Side chains at the interface of a minibinder and a TfoX/Sxy family protein

The target is a TfoX/Sxy family protein.

Target sequence: MFDTPGRRRRRRGEGQQDPLARMRNLGPISAARLRAVGIDSPDELRRVGAVEAYLKLRESHPFEISVVFLYALHGAVTETDWRQLSESTRARLRREVMGRT

Starting minibinder sequence: SKKEKMAKLYDKTLSKVKKLGKNATEETIDLILEEAFDELSKLNGGNFDMSSSELSIIYKAVIEALKEMQ

Modelled complex:
């Protein structure tokens, strides 16, 4: 019966090991931006959705956020390379953003 | 080098906006921005993971082009 008495559970939160940074289309810089607006995990990003996450990011940093990030976030949630998204999907995402002014 | 590629991307973006001339609109500039950020993503391994300075360079190219068009 081995109990591991080690209680020093430290997470080495390097950017490449960050669960957000490992999501498709994302990396350490994108993950840091998401965390800065309160989105701290892949589950939270999936719950909030790409459109709401993008709006939070744009509101906080309006000249540092591209609509391409909206596509990247959608791809992260749906496990799709953002460059493979159809034009109709991209147009729908843009309309959703515009509708939530 | 990455610095040289960023400088070329700046010049390319600036040139594209200037070529719009009086046809510059939010929509046409947005299309140019999409192309520029697509190229920038390729410099970063295909991910959308750009620093604030990289993003700023692209927006500054647009701003500079608009100033030169006055």
């Amino acid at each position: 019966m081995f109990d591991t008495p080690g209680r020093r559970r430290r997470r080495r939160g390097e950017g490449q090991q960050d669960p957000l940074a490992r999501m498709r289309n994302l990396g350490p810089i994108s993950a840091a931006r998401l965390r800065a607006v309160g989105i701290d995990s892949p589950d939270e990003l999936r719950r909030v959705g790409a459109v709401e996450a993008y709006l939070k990011l744009r509101e906080s940093h309006p000249f540092e956020i591209s609509v391409v990030f909206l596509y990247a976030l959608h791809g992260a949630v749906t496990e799709t390379d953002w460059r493979q998204l159809s034009e109709s999907t991209r147009a729908r995402l843009r309309r959703e953003v515009m509708g939530r002014t | 080098s990455k610095k040289e590629k960023m400088a070329k991307l700046y010049d390319k973006t600036l040139s594209k906006v200037k070529k719009l001339g009086k046809n510059a609109t939010e929509e046409t500039i947005d299309l140019i921005l999409e192309e520029a950020f697509d190229e920038l993503s390729k410099l970063n391994g295909g991910n959308f993971d750009m620093s604030s300075s990289e993003l700023s360079i692209i927006y500054k190219a647009v701003i500079e082009a608009l100033k030169e068009m006055q």

All structures here are computer models, and every effect on binding is predicted from them rather than measured.

The first mutant, K42E, leaves predicted binding essentially unchanged. Lys42, on the binder's second helix, only grazes target Arg83, whereas Glu42 rests against it. An acid would seem a better neighbour for arginine, but the swap brings no clear gain, and the starting design remains the parent sequence.

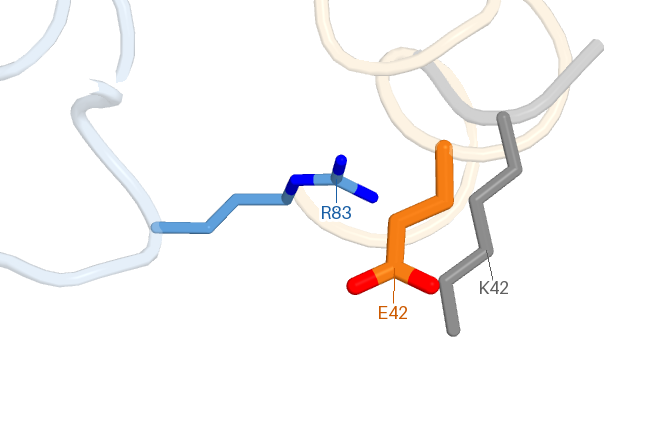
K42E beside target Arg83, with the old side chain in gray, the new one in orange and the target in blue. Throughout, dashed lines are the polar contacts of just the one model drawn; only those that persist from model to model count as bonds in the text.

D38M, on the same helix, is predicted to be harmless. Both aspartate and methionine lie against target Trp82. Binder Ser41 gains contact with that ring while binder Asn47 loses contact with target Leu26. The mutation is not kept.

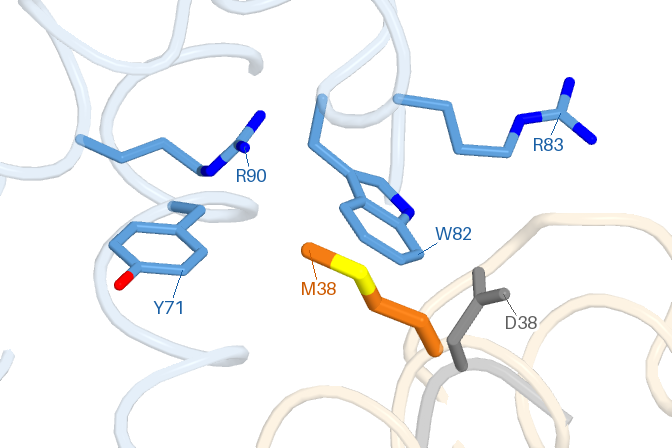
D38M among target Tyr71, Trp82, Arg83 and Arg90.

D49L is predicted to weaken binding. Asp49, in the loop between the binder's second and third helices, hydrogen bonds to the backbone of target Gly27, Ile29 and Ser30, and to the Ser30 side chain. A target helix begins here, and the exposed amides at such a site generally welcome a carboxylate. Leucine cannot make these bonds, which may be why the mutant has no reliable modelled placement.

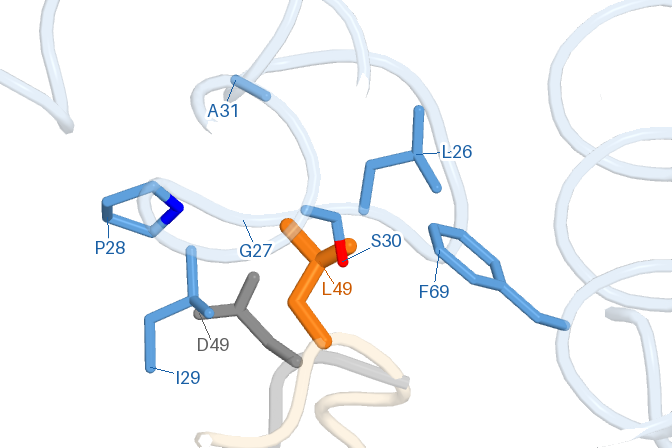
D49L, overlaid on the parent's pose, near target Gly27, Pro28, Ile29 and Ser30.

The triple mutant E34Q/D38E/D49N is expected to be a weaker binder, and its position on the target is uncertain. In the parent sequence, Glu34 hydrogen bonds to target Tyr71 and forms a salt bridge with target Arg94. Neutralizing it or binder Asp49 could be costly, as could lengthening the acid beside target Trp82, but these effects cannot be separated.

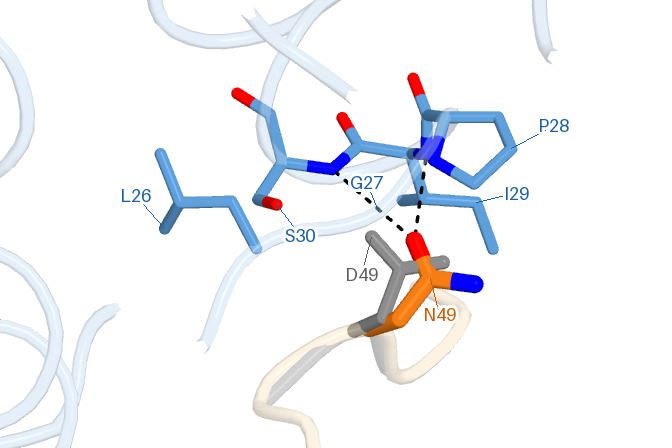
The D49N mutation beside target residues Leu26 through Ser30.

L14K/D38M/K42E is predicted to strengthen binding. Binder Met38 lies against target Trp82, and binder Glu42 now forms a salt bridge with target Arg83. Position 14, on the binder's first helix, makes no lasting target contact before or after. Since D38M and K42E were each neutral alone, the gain may come from L14K or from the combination. This mutant becomes the parent sequence.

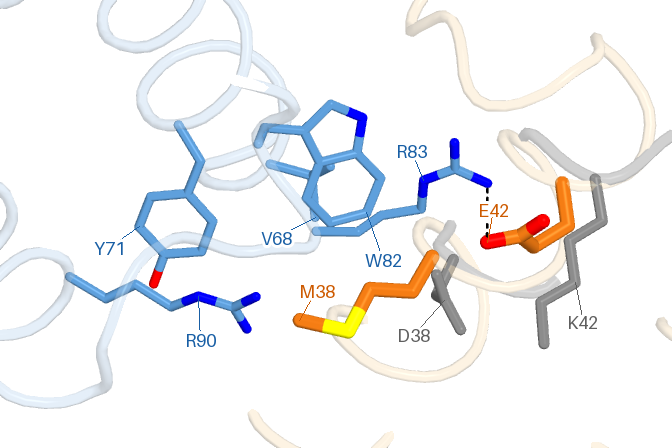
D38M and K42E with target Tyr71, Trp82 and Arg83 nearby.

With D49A, predicted binding is sharply reduced, and no dependable bound arrangement emerges. Alanine offers no side-chain hydrogen bonds to target Gly27, Ile29 or Ser30. A large and a small nonpolar residue have now both fared poorly here, which points to lost polar bonding more than to size.

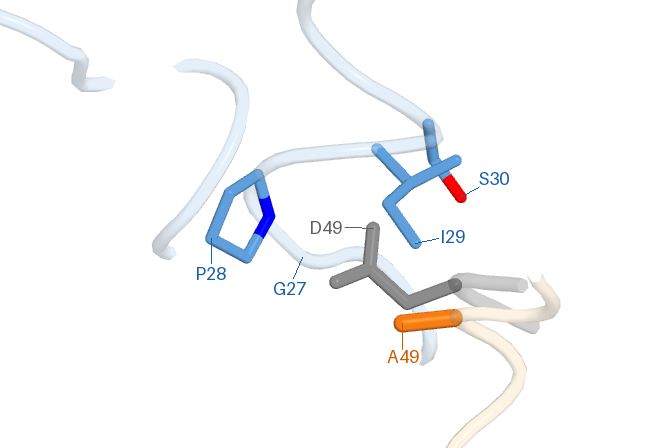
D49A facing target Gly27, Pro28, Ile29 and Ser30.

M50I has no appreciable effect on predicted binding. This binder loop residue hydrogen bonds to target Arg33 through its backbone, and isoleucine preserves that bond. Binder Ser41 also gains contact with target Trp82, but the parent sequence stays as it is.

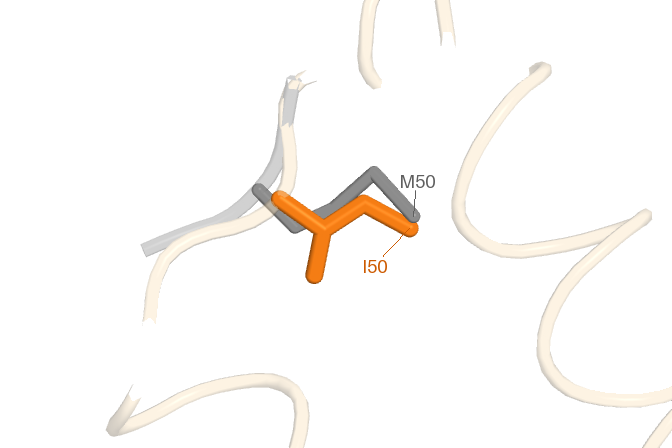
M50I, with no target residue close enough to be drawn.

E42M is predicted to be harmless, though it is not adopted. Binder Met42 gives up both the packing and the salt bridge with target Arg83, and finds no steady partner in exchange. The salt bridge therefore seems to contribute little, as is common for charge pairs that compete with water.

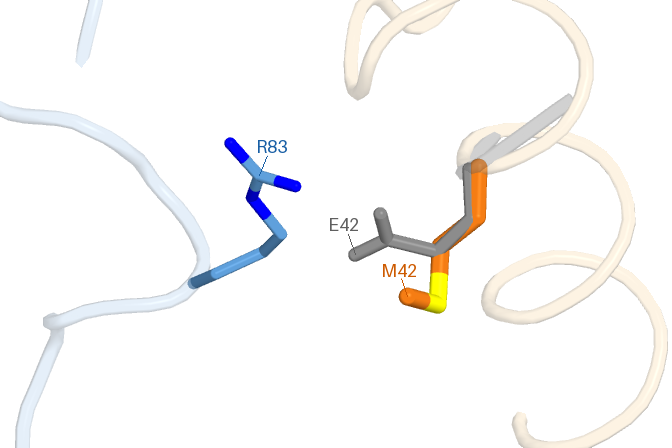
E42M next to target Arg83.

G46F/F48K is predicted to destabilize the complex greatly, leaving its geometry unresolved. In the parent's loop, the Gly46 backbone hydrogen bonds to target Trp82. Binder Phe48 makes backbone hydrogen bonds to target Asn25 and Ser30 and nestles against target Ser66, Val68, Phe69 and Ala72. Lysine would bring a charge to this largely nonpolar patch, and a bulky replacement for glycine could distort the loop. Either might account for the loss.

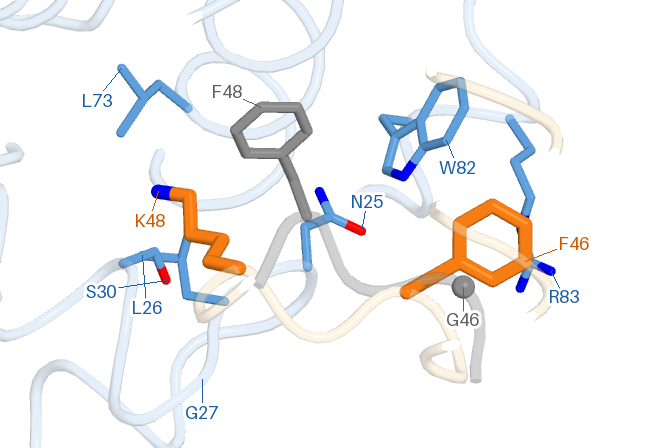
G46F and F48K, overlaid on the parent's pose, near target Asn25, Ser30, Leu73 and Trp82.

L55S is expected to make a much weaker binder. Leu55, on the binder's third helix, leans against target Glu64, while the serine mutant cannot be placed with confidence. Glutamate has a hydrocarbon stem that leucine can cover, and serine is probably too short and polar to do so. It may also support the helix less well.

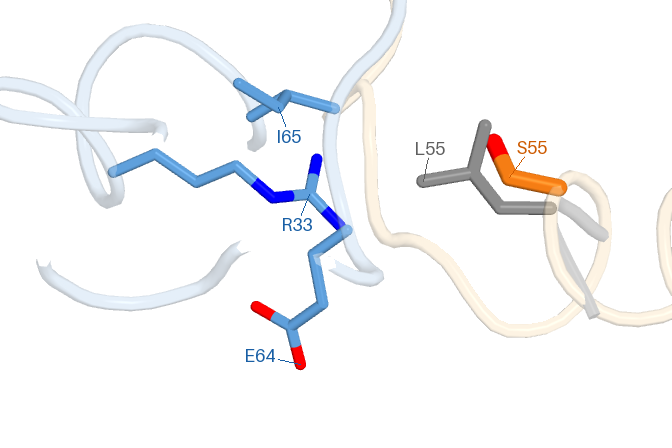
L55S, overlaid on the parent's pose, with target Arg33, Glu64 and Ile65.

Predicted binding falls steeply for E34K/F37L/G46E, which has no trustworthy bound model. In this parent sequence, Glu34 only brushes target Val68, Tyr71 and Arg94, while binder Phe37 sits against target Ser66 and Val68. A positive charge near the arginine, loss of the aromatic ring and replacement of the loop glycine are all plausible causes.

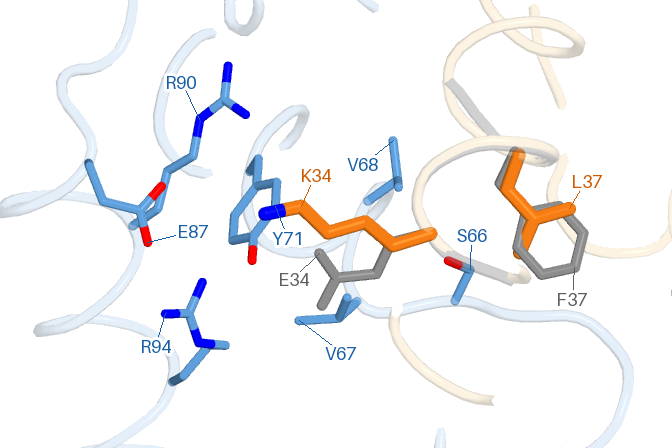
E34K and F37L, overlaid on the parent's pose, near target Ser66, Val68, Tyr71 and Arg94.

S15A/S41A is predicted to stabilize the complex. On the binder's second helix, Ser41 hardly reaches target Trp82, whereas Ala41 settles against it. Binder Glu34 also regains its salt bridge with target Arg94, and binder Met38 gains contact with target Tyr71. Position 15, on the binder's first helix, has no steady target contact in either form. Alanine suits both helices and aromatic neighbours, so a firmer fold and better packing may each contribute. Both mutations enter the parent sequence.

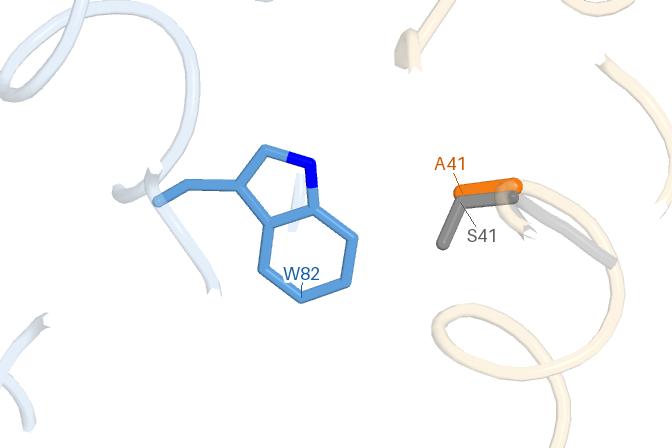
S41A against target Trp82.

M50I/Y59S is predicted to be very harmful. Binder Ile50 keeps the backbone bond to target Arg33, but Ser59, on the binder's third helix, loses the hydrogen bond that tyrosine made to the backbone of target Ile65. Binder Phe48 also loses contact with target Ser66. It is tempting to blame Y59S, yet M50I was neutral in a different parent sequence and need not be so here.

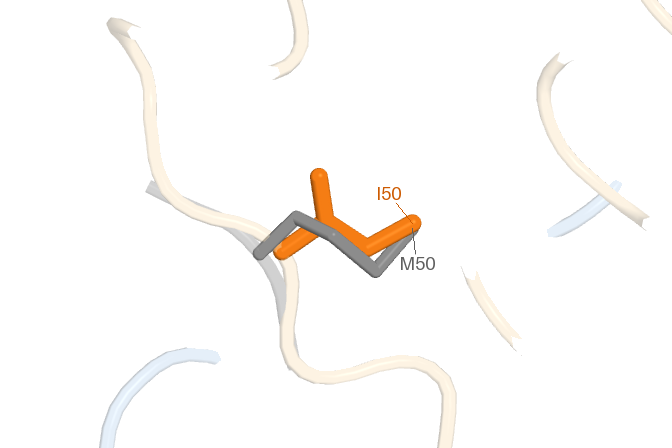
The M50I mutation of this pair, with no target residue within drawing range.

F37L/F48M/Y59D is predicted to weaken binding severely, and the model gives no firm placement. The binder loses aromatic residues that met target Ser66, Val68 and Phe69 or bonded to the backbone of target Ile65. Leucine and methionine are nonpolar but may fit less well than flat rings, and aspartate lacks tyrosine's reach. The share of each is unknown.

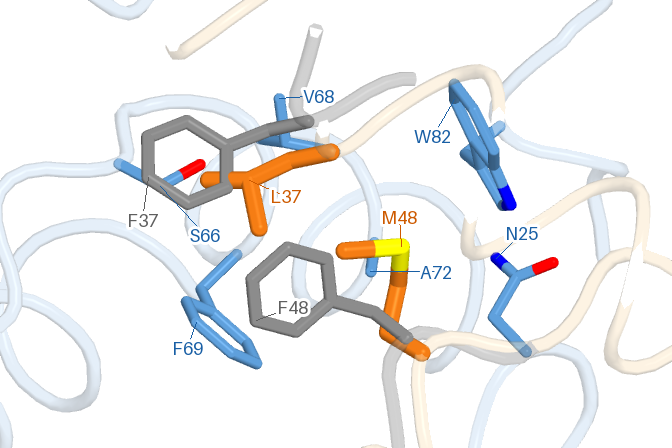
F37L and F48M among target Ser66, Val68, Phe69 and Ala72.

For E42Y, predicted binding is about the same. Binder Tyr42 trades the salt bridge for packing against both Trp82 and Arg83 of the target. The position appears to accept quite different chemistries, and the parent sequence retains Glu42.

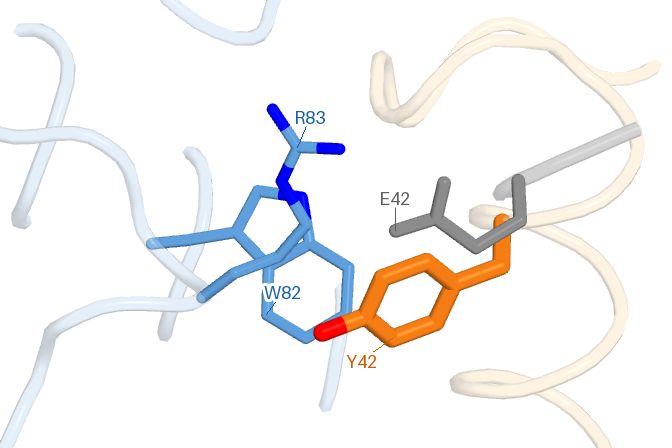
E42Y alongside target Trp82 and Arg83.

G46Q/F48H is expected to be a far weaker binder. Binder Gln46 loses the backbone bond to target Trp82 and only skims target Arg83. Binder His48 touches target Val68, Phe69, Ala72 and Trp82, but lacks the backbone bond to target Asn25. Elsewhere, binder Met38, Glu42 and Asn47 lose, respectively, packing with target Tyr71, the salt bridge to target Arg83 and a hydrogen bond to target Leu26, although binder Leu55 gains contact with target Ile65. Such widespread changes suggest that the loop sits differently.

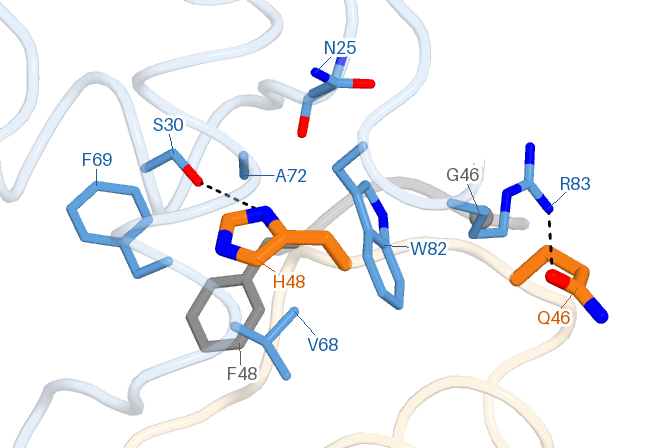
G46Q and F48H near target Asn25, Val68, Phe69, Trp82 and Arg83.

E42F/D49N reduces predicted binding. Binder Phe42 makes only glancing contact with target Arg83. Binder Asn49 still bonds to the backbone of target Ile29 and Ser30, but no longer to the Gly27 backbone or the Ser30 side chain. Given the tolerance of position 42, D49N is the likelier cause, though it is not tested alone.

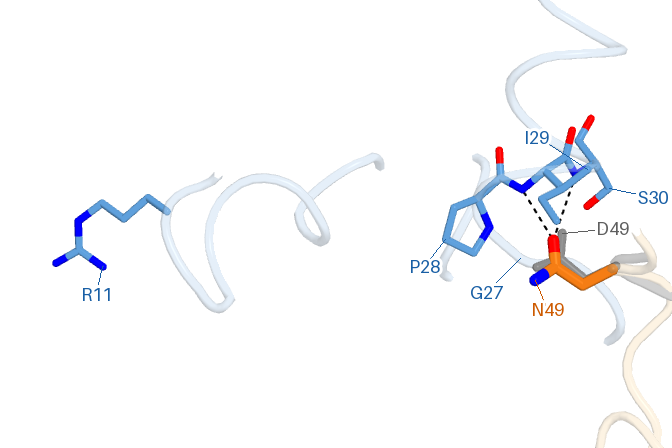
D49N with target Arg11, Gly27, Pro28, Ile29 and Ser30.

L33N is predicted to be helpful and joins the parent sequence. Neither leucine nor asparagine at this site on the binder's second helix touches the target consistently, and binder Asn47 and Tyr59 actually lose their hydrogen bonds to the backbone of target Leu26 and Ile65. The contacts do not explain the gain.

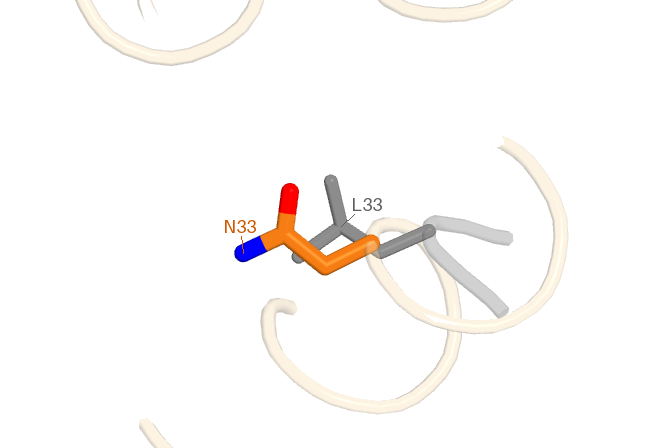
L33N, with no target residue near enough to appear.

In this parent sequence, M50I is predicted to weaken binding greatly. The backbone bond to target Arg33 persists, binder Asn47 and Tyr59 recover their hydrogen bonds, and binder Asp49 gains contact with target Pro28. None of this accounts for the loss, but it shows that a mutation tolerated in one background can be costly in another. Met50 stays in the binder.

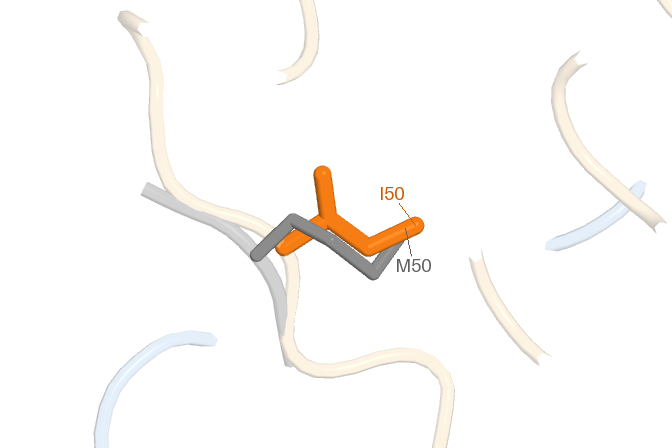
M50I, shown without target residues because none lies close enough.

The best design overall is therefore L14K/S15A/L33N/D38M/S41A/K42E. It is predicted to bind far better than the starting design, and its interface is modelled with confidence.

Final sequence: SKKEKMAKLYDKTKAKVKKLGKNATEETIDLINEEAFMELAELNGGNFDMSSSELSIIYKAVIEALKEMQ

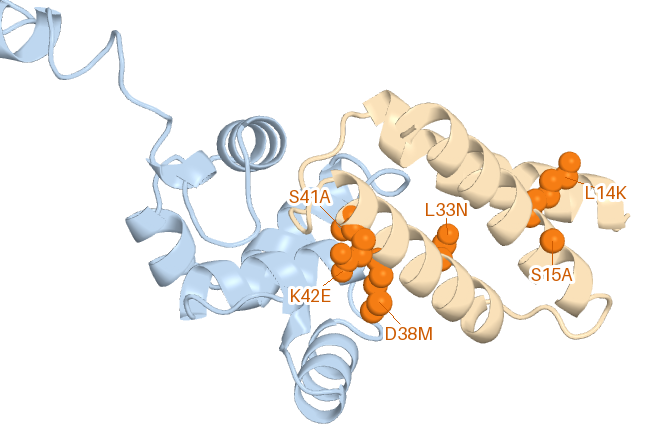
The final complex, with the target in pale blue, the binder in pale orange and side chains that differ from the start as orange spheres.

The predictions favor a binder whose loop offers Asp49 to the start of the target helix around Gly27, Ile29 and Ser30, and Phe48 to the patch formed by target Ser66, Val68 and Phe69. They favor keeping binder Gly46 and Met50, whose backbones bond to target Trp82 and Arg33. On the binder's third helix, they favor nonpolar Leu55 against target Glu64. Nearby, binder Tyr59 ends up against target Phe63, and binder Ser52, never varied, hydrogen bonds to target Arg33 and Glu64.

Along the binder's second helix, the favored design sets acidic Glu34 by target Tyr71 and Arg94, and a nonpolar face of Phe37, Met38 and Ala41 across target Val68, Tyr71 and Trp82. Binder position 42 is permissive. The evidence for Glu34, Phe37, Ala41, Gly46, Phe48 and Tyr59 of the binder comes from combined mutations and is less direct. The predictions argue against nonpolar residues at binder position 49, serine at 55, isoleucine at 50 in the final background, and combinations that replace the loop glycine or the interface aromatics.